Scientist: A methionine on one strand of the target, a lipocalin family protein from Flavobacterium sp., sits against two helices of our 74-residue minibinder.

The target sequence is MKKIITLFVLVAMSLSFSYCSDDDNDSTAVTEAGIAKKWYYVSYEVNGQTIPYENSDCARDYIKFISGGTFEEYLVMSCDPLVAETVNGTWSLSGNIITLTFEGDDATSATISSLTETTMQATDQWDFDDNGTEETVKINFSTQ

The starting binder is SMTPKEAIELLKKIKEEVEKVEATKEELEKLFEELVELFFKIIRENRKHDPLEMHEILILIRETLEILIQKIKQ

The two are predicted to dock like this:
Amino acid sequence: MKKIITLFVLVAMSLSFSYCSDDDNDSTAVTEAGIAKKWYYVSYEVNGQTIPYENSDCARDYIKFISGGTFEEYLVMSCDPLVAETVNGTWSLSGNIITLTFEGDDATSATISSLTETTMQATDQWDFDDNGTEETVKINFSTQ
Amino acid sequence: SMTPKEAIELLKKIKEEVEKVEATKEELEKLFEELVELFFKIIRENRKHDPLEMHEILILIRETLEILIQKIKQ
């Protein structure tokens, strides 16, 4: 038979877990200095699913934000022969909204919903199925 | 200007054609160079959009180039 004390501990842990899943308040403040790093793609989160980022066998894809408002994105298309593309653009930060302008294209924005010394999460909404309903997508990055 | 969904459909068609292609090594090497230039353009034109669709685009590009590389090596 379960003890009443054990039941209270299980309830408290369950409530803490559920609440923590909604709580990003413990991240550091979103600053240009904290963003101006090389960020490797780690995963996407959409509809309660985590989708690992698939890298090539030879190198990790990344986006590098440079102090002064430029960025370089490195994407590997082939390992042997090595074929990779550097995609360039500009970025700016207003509060926790990052705006990216890819070279030759219109600007796009996302929310930096979490930032630590080694991790970053960008969140935005996209219409994946062309039905006029947008879904929230989170992109997880790491410096490591 | 091509949407990411349109780019994915185009890339699927290109992959199917590369799977079927029969050509000399020199012709396949020229096709490789032309496809790399097209794939750079597709990436650059669609990078501002949906990150999941852009990741699928990159995977399709990698798969297509691997098939072509294997044909060139035969």

Colleague: That is target Met77. Every structure and outcome here is a computed prediction, with nothing measured in a lab.

Scientist: The first step is Leu52Phe/Ile59Val, on binder helix 3. Leu52 rests on target Tyr44, Val46 and Phe128, and Ile59 on target Glu54. What happens?

Colleague: The pair comes out far behind the start in the prediction. The binder shifts, Phe52 meets target Gln49 and Ile51 instead, and Val59 has no lasting contact. The ring may not fit the leucine's niche, but either mutation could be responsible.

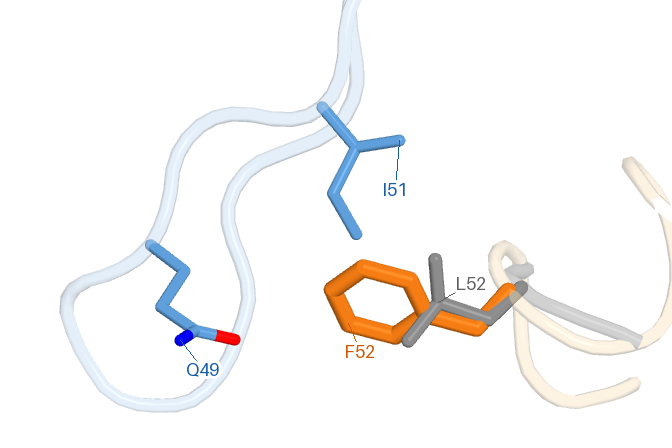
Leu52Phe near target Gln49 and Ile51, with the old binder overlaid on the new pose, the old side chain gray, the new one orange and target residues blue. The close-ups each come from a single predicted structure, whose polar contacts are dashed; the description keeps to bonds found in a majority of the models.

Scientist: What about Ile59Arg alone, where the isoleucine leans on target Glu54?

Colleague: It is predicted to impair binding greatly. Arginine only grazes Glu54, the binder moves, and binder His55 loses its hydrogen bond to that residue's backbone. Packing seems more useful here than an opposite charge.

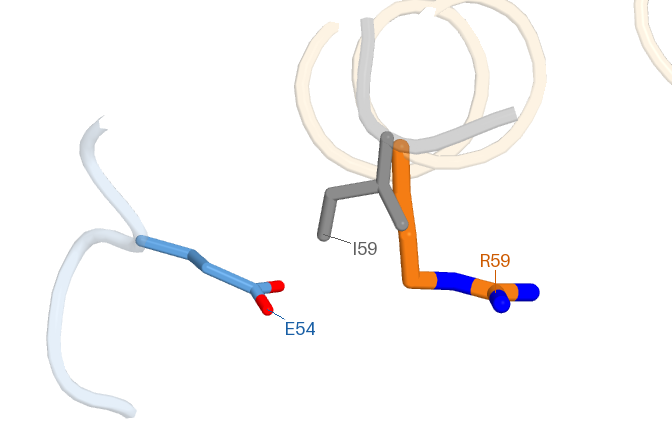
Ile59Arg beside target Glu54.

Scientist: On helix 2, binder Val36 touches target Val83. How does Val36Tyr fare?

Colleague: It scores below the start. Tyrosine also reaches target Met77, but the pose changes and binder Phe32 and Phe40 lose some packing, which suggests crowding.

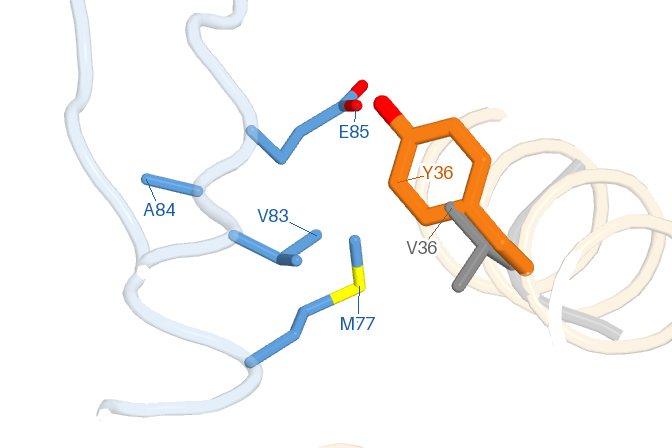
Val36Tyr with target Met77, Val83, Ala84 and Glu85.

Scientist: Binder Met54, on helix 3, has no consistent partner on the target. And Met54Phe?

Colleague: The modelled interaction gets stronger, making this the current lead. Phe54 settles against target Leu75, probably because a rigid ring covers that nonpolar side chain more steadily than flexible methionine.

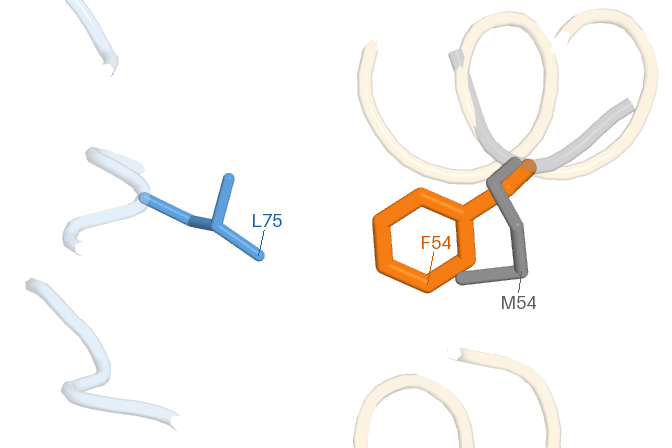
Met54Phe beside target Leu75.

Scientist: Binder Leu58, a helical turn along, also touches target Leu75. What does Leu58Phe do?

Colleague: The calculation disfavors it. The ring adds target Val76 and Met77, but binder His55 loses its backbone hydrogen bond to target Glu54. The extra bulk may disturb the neighboring fit.

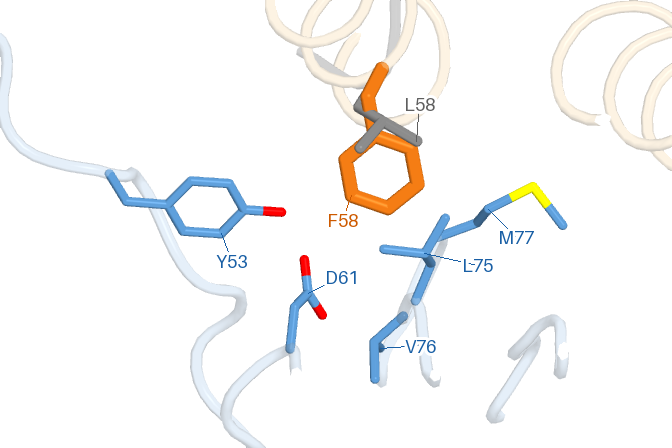
Leu58Phe among target Tyr53, Asp61, Leu75, Val76 and Met77.

Scientist: In the binder's loop, Arg47 hydrogen-bonds to target Tyr41, forms a salt bridge with Glu73 and lies against Phe102. What about Arg47Lys?

Colleague: The prediction is essentially unchanged, and the current lead keeps arginine. Lysine retains Glu73 and Phe102 without the Tyr41 bond, so that bond looks dispensable.

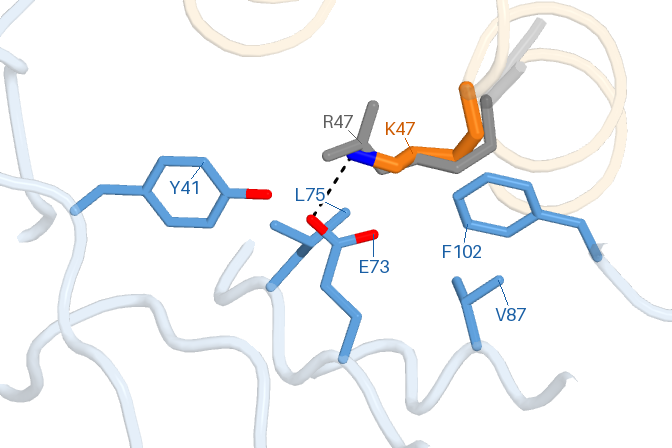
Arg47Lys with target Tyr41, Glu73 and Phe102.

Scientist: Phe32Ala/Arg47Met changes that same arginine, plus a helix 2 ring resting on target Pro81 and Val83. The result?

Colleague: It scores far below the current lead. Ala32 loses touch with the target, while Met47 lies against target Glu73, Val87 and Phe102 without a salt bridge. Lost ring packing is a plausible cause, though this step cannot separate the mutations.

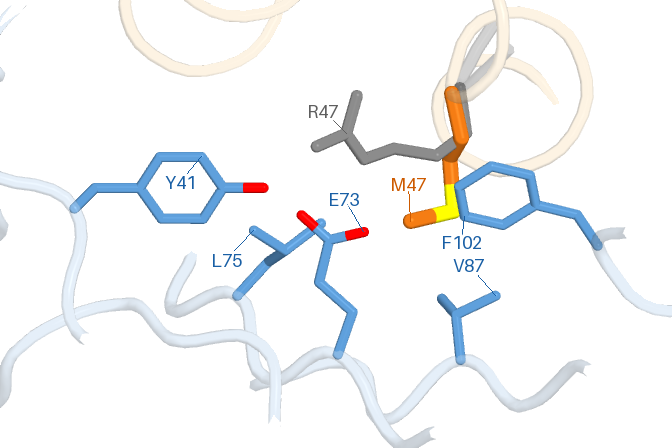
Arg47Met with target Tyr41, Glu73, Val87 and Phe102.

Scientist: And Lys5Leu/Leu65Ile? On helix 1, Lys5 bonds to the backbone of target Phe128 and pairs with Asp130. On helix 3, Leu65 touches target Met77.

Colleague: The modelled interaction gets weaker. Ile65 still touches Met77, but Leu5 has no stable contact. Losing the positive charge near that acidic target loop may matter, as may isoleucine's different branching.

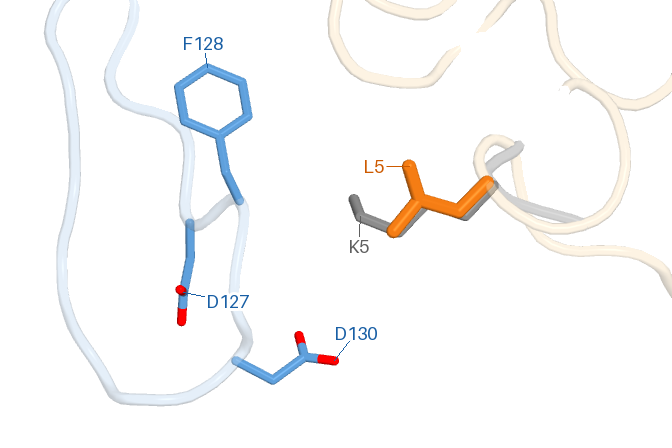
Lys5Leu near target Asp127, Phe128 and Asp130.

Scientist: Next is Val18Ala/Glu53Lys. Val18, on helix 1, has no regular target contact, and Glu53, on helix 3, just brushes target Phe128.

Colleague: Together they are predicted to improve binding, and both join the current lead. Lys53 hydrogen-bonds to the backbone of target Asp127 and Phe128 and pairs with Asp130, while binder Lys5 gives up its bonds there. Ala18 stays off the interface. The charge reversal likely suits this acidic loop, although no step isolates it.

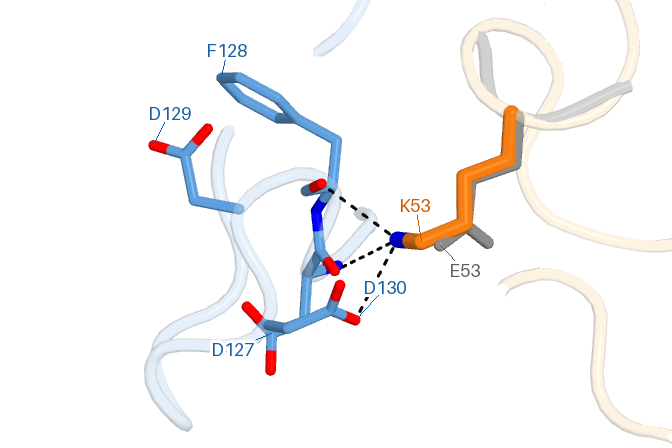
Glu53Lys with target Asp127, Phe128, Asp129 and Asp130.

Scientist: Binder Phe40, on helix 2, covers target Met77, Val83 and Glu85. What comes of Phe40Ala?

Colleague: It comes out ahead in the prediction and is carried forward. Alanine only skims Met77 and Glu85, so the contacts don't explain the gain.

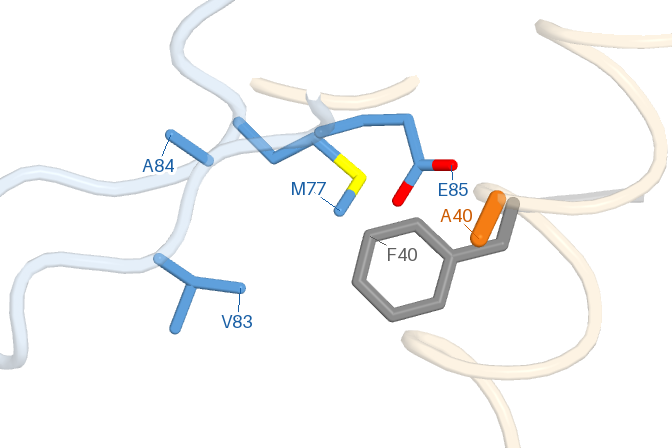
Phe40Ala with target Met77, Val83, Ala84 and Glu85.

Scientist: How about Ile69Glu, where the isoleucine on helix 3 meets target Pro81?

Colleague: The calculation strongly disfavors it. Glutamate still touches Pro81 but brings a negative charge close to target Asp80, so repulsion is the likely cause.

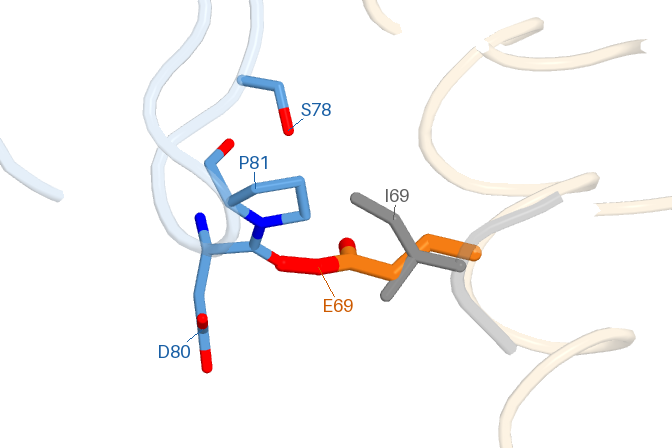
Ile69Glu near target Ser78, Asp80 and Pro81.

Scientist: Leu58Phe/Leu65Tyr replaces the helix 3 leucines that touch target Leu75 and Met77, respectively. Where does it land?

Colleague: Far behind the current lead in the prediction. Phe58 again adds target Val76 and Met77, and Tyr65 adds Ser78 and Val83. However, binder His55 loses target Tyr53 and its bond to Glu54. The larger rings may keep the helix from seating well.

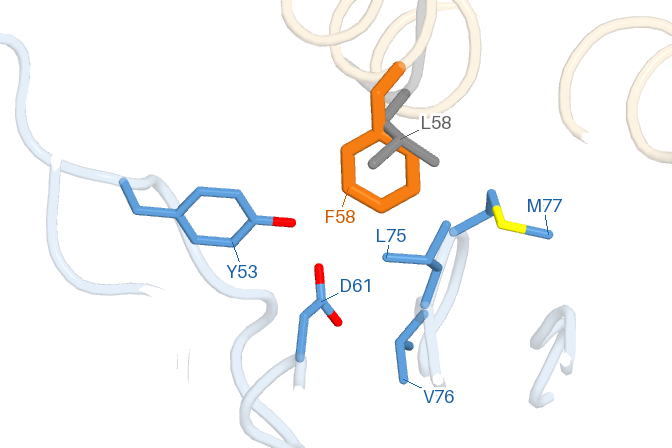
Leu58Phe with target Tyr53, Asp61, Leu75, Val76 and Met77.

Scientist: What of Asp50Val/Lys73Tyr? Asp50, in the binder's loop, lies against target Trp126 and Phe128, and Lys73, on helix 3, pairs with target Asp80.

Colleague: That step is predicted to impair binding. Val50 keeps both aromatic contacts, but Tyr73 loses the salt bridge, and binder Lys53 loses its bond to target Asp127. Either loss could contribute.

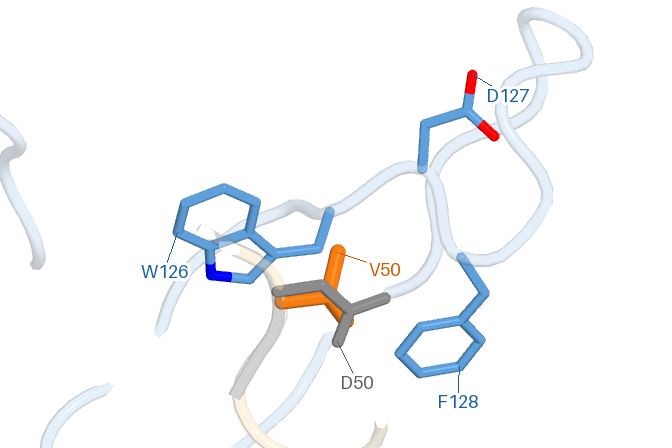
Asp50Val beside target Trp126, Asp127 and Phe128.

Scientist: Lys48His/Asp50Ala changes that aspartate too. Nearby, binder Lys48 forms salt bridges with target Asp105 and Asp106 and touches Phe102 and Thr108. What follows?

Colleague: It scores below the current lead. His48 hydrogen-bonds to Asp105 but makes neither salt bridge, and Ala50 hardly reaches target Trp126 and Asp127. Binder Lys53 again loses its Asp127 bond, and binder Leu52 sheds some packing. Both mutations may loosen this region.

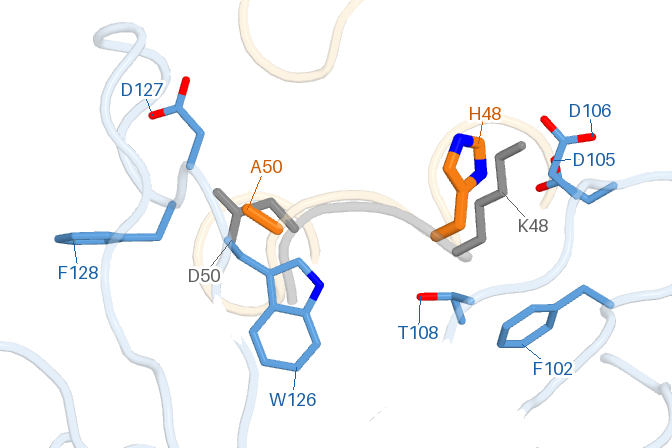
Lys48His/Asp50Ala with target Asp105, Asp106, Trp126, Asp127 and Phe128.

Scientist: And Arg47Met alone, replacing the arginine that contacts target Tyr41, Glu73 and Phe102?

Colleague: It comes out about level in the prediction, so arginine stays. Methionine lies against target Glu73, Val87 and Phe102, and binder Arg44 gains a bond to the backbone of target Thr86, perhaps offsetting the lost polar contacts. This points to Phe32Ala as the costly half of the earlier pair, though the lead has changed since.

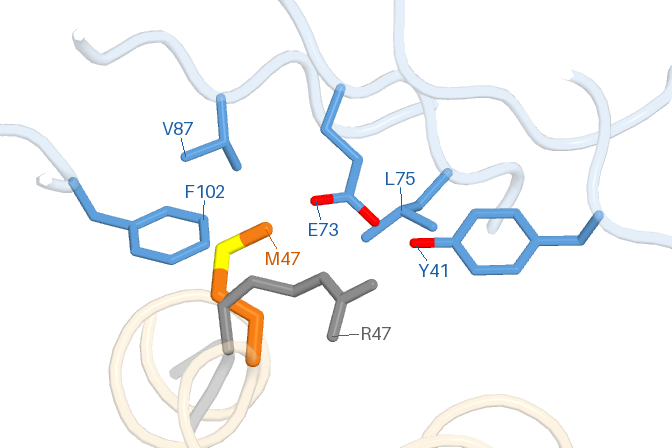
Arg47Met among target Tyr41, Glu73, Leu75, Val87 and Phe102.

Scientist: What does Asp50Ile do by itself, at the loop position against target Trp126 and Phe128?

Colleague: The modelled interaction weakens. Isoleucine keeps both contacts, yet binder Lys53 loses its bond to target Asp127, as in every variant replacing Asp50. The aspartate may help position that lysine.

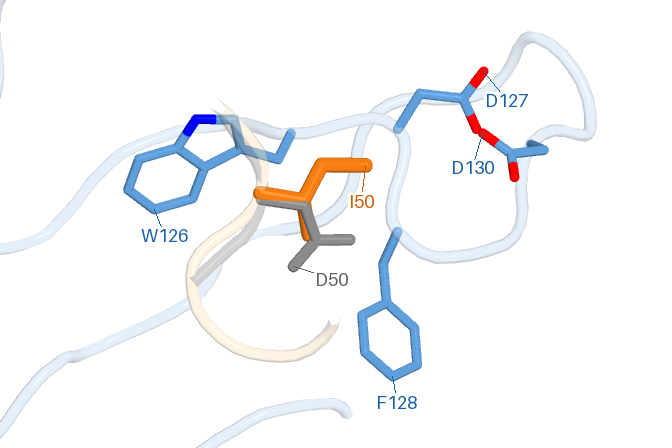
Asp50Ile near target Trp126, Asp127, Phe128 and Asp130, with the old binder overlaid on the new pose.

Scientist: Which design is best overall?

Colleague: The one carrying Val18Ala/Phe40Ala/Glu53Lys/Met54Phe. It scores far above the start, and its interface is predicted with confidence.

Its sequence is SMTPKEAIELLKKIKEEAEKVEATKEELEKLFEELVELFAKIIRENRKHDPLKFHEILILIRETLEILIQKIKQ

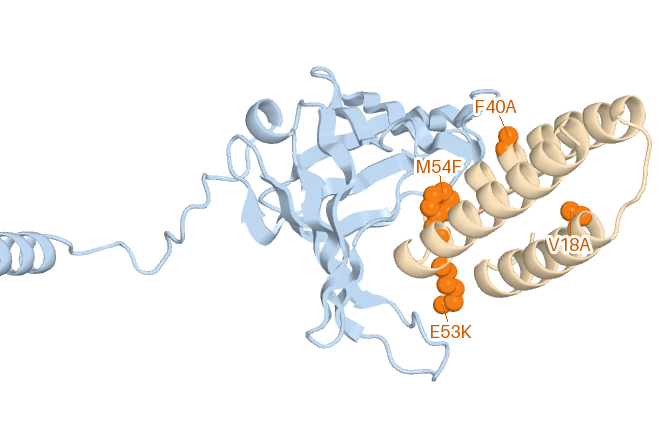
The final complex, with the target pale blue, the binder pale orange and side chains that differ from the start as orange spheres.

Scientist: So what does this target want from a binder?

Colleague: The predictions favor nonpolar packing of carefully matched size along target Leu75, Met77, Pro81 and Val83. On the binder, that means a ring at 54 and probably 32, alanine at 40, and moderate aliphatic side chains at 36, 58, 65 and 69. Binder Leu52, His55 and Ile59 appear worth keeping, while Arg62 makes several polar contacts but is untested.

The target's acidic loops seem to suit lysines at binder positions 48, 53 and 73, though that evidence comes from paired mutations. Binder position 50 prefers aspartate, whereas 47 accepts arginine, lysine or methionine. The calculation argues against rings at 36 and 58, and possibly 52 and 65, against arginine at 59, and against a negative charge at 69, beside target Asp80.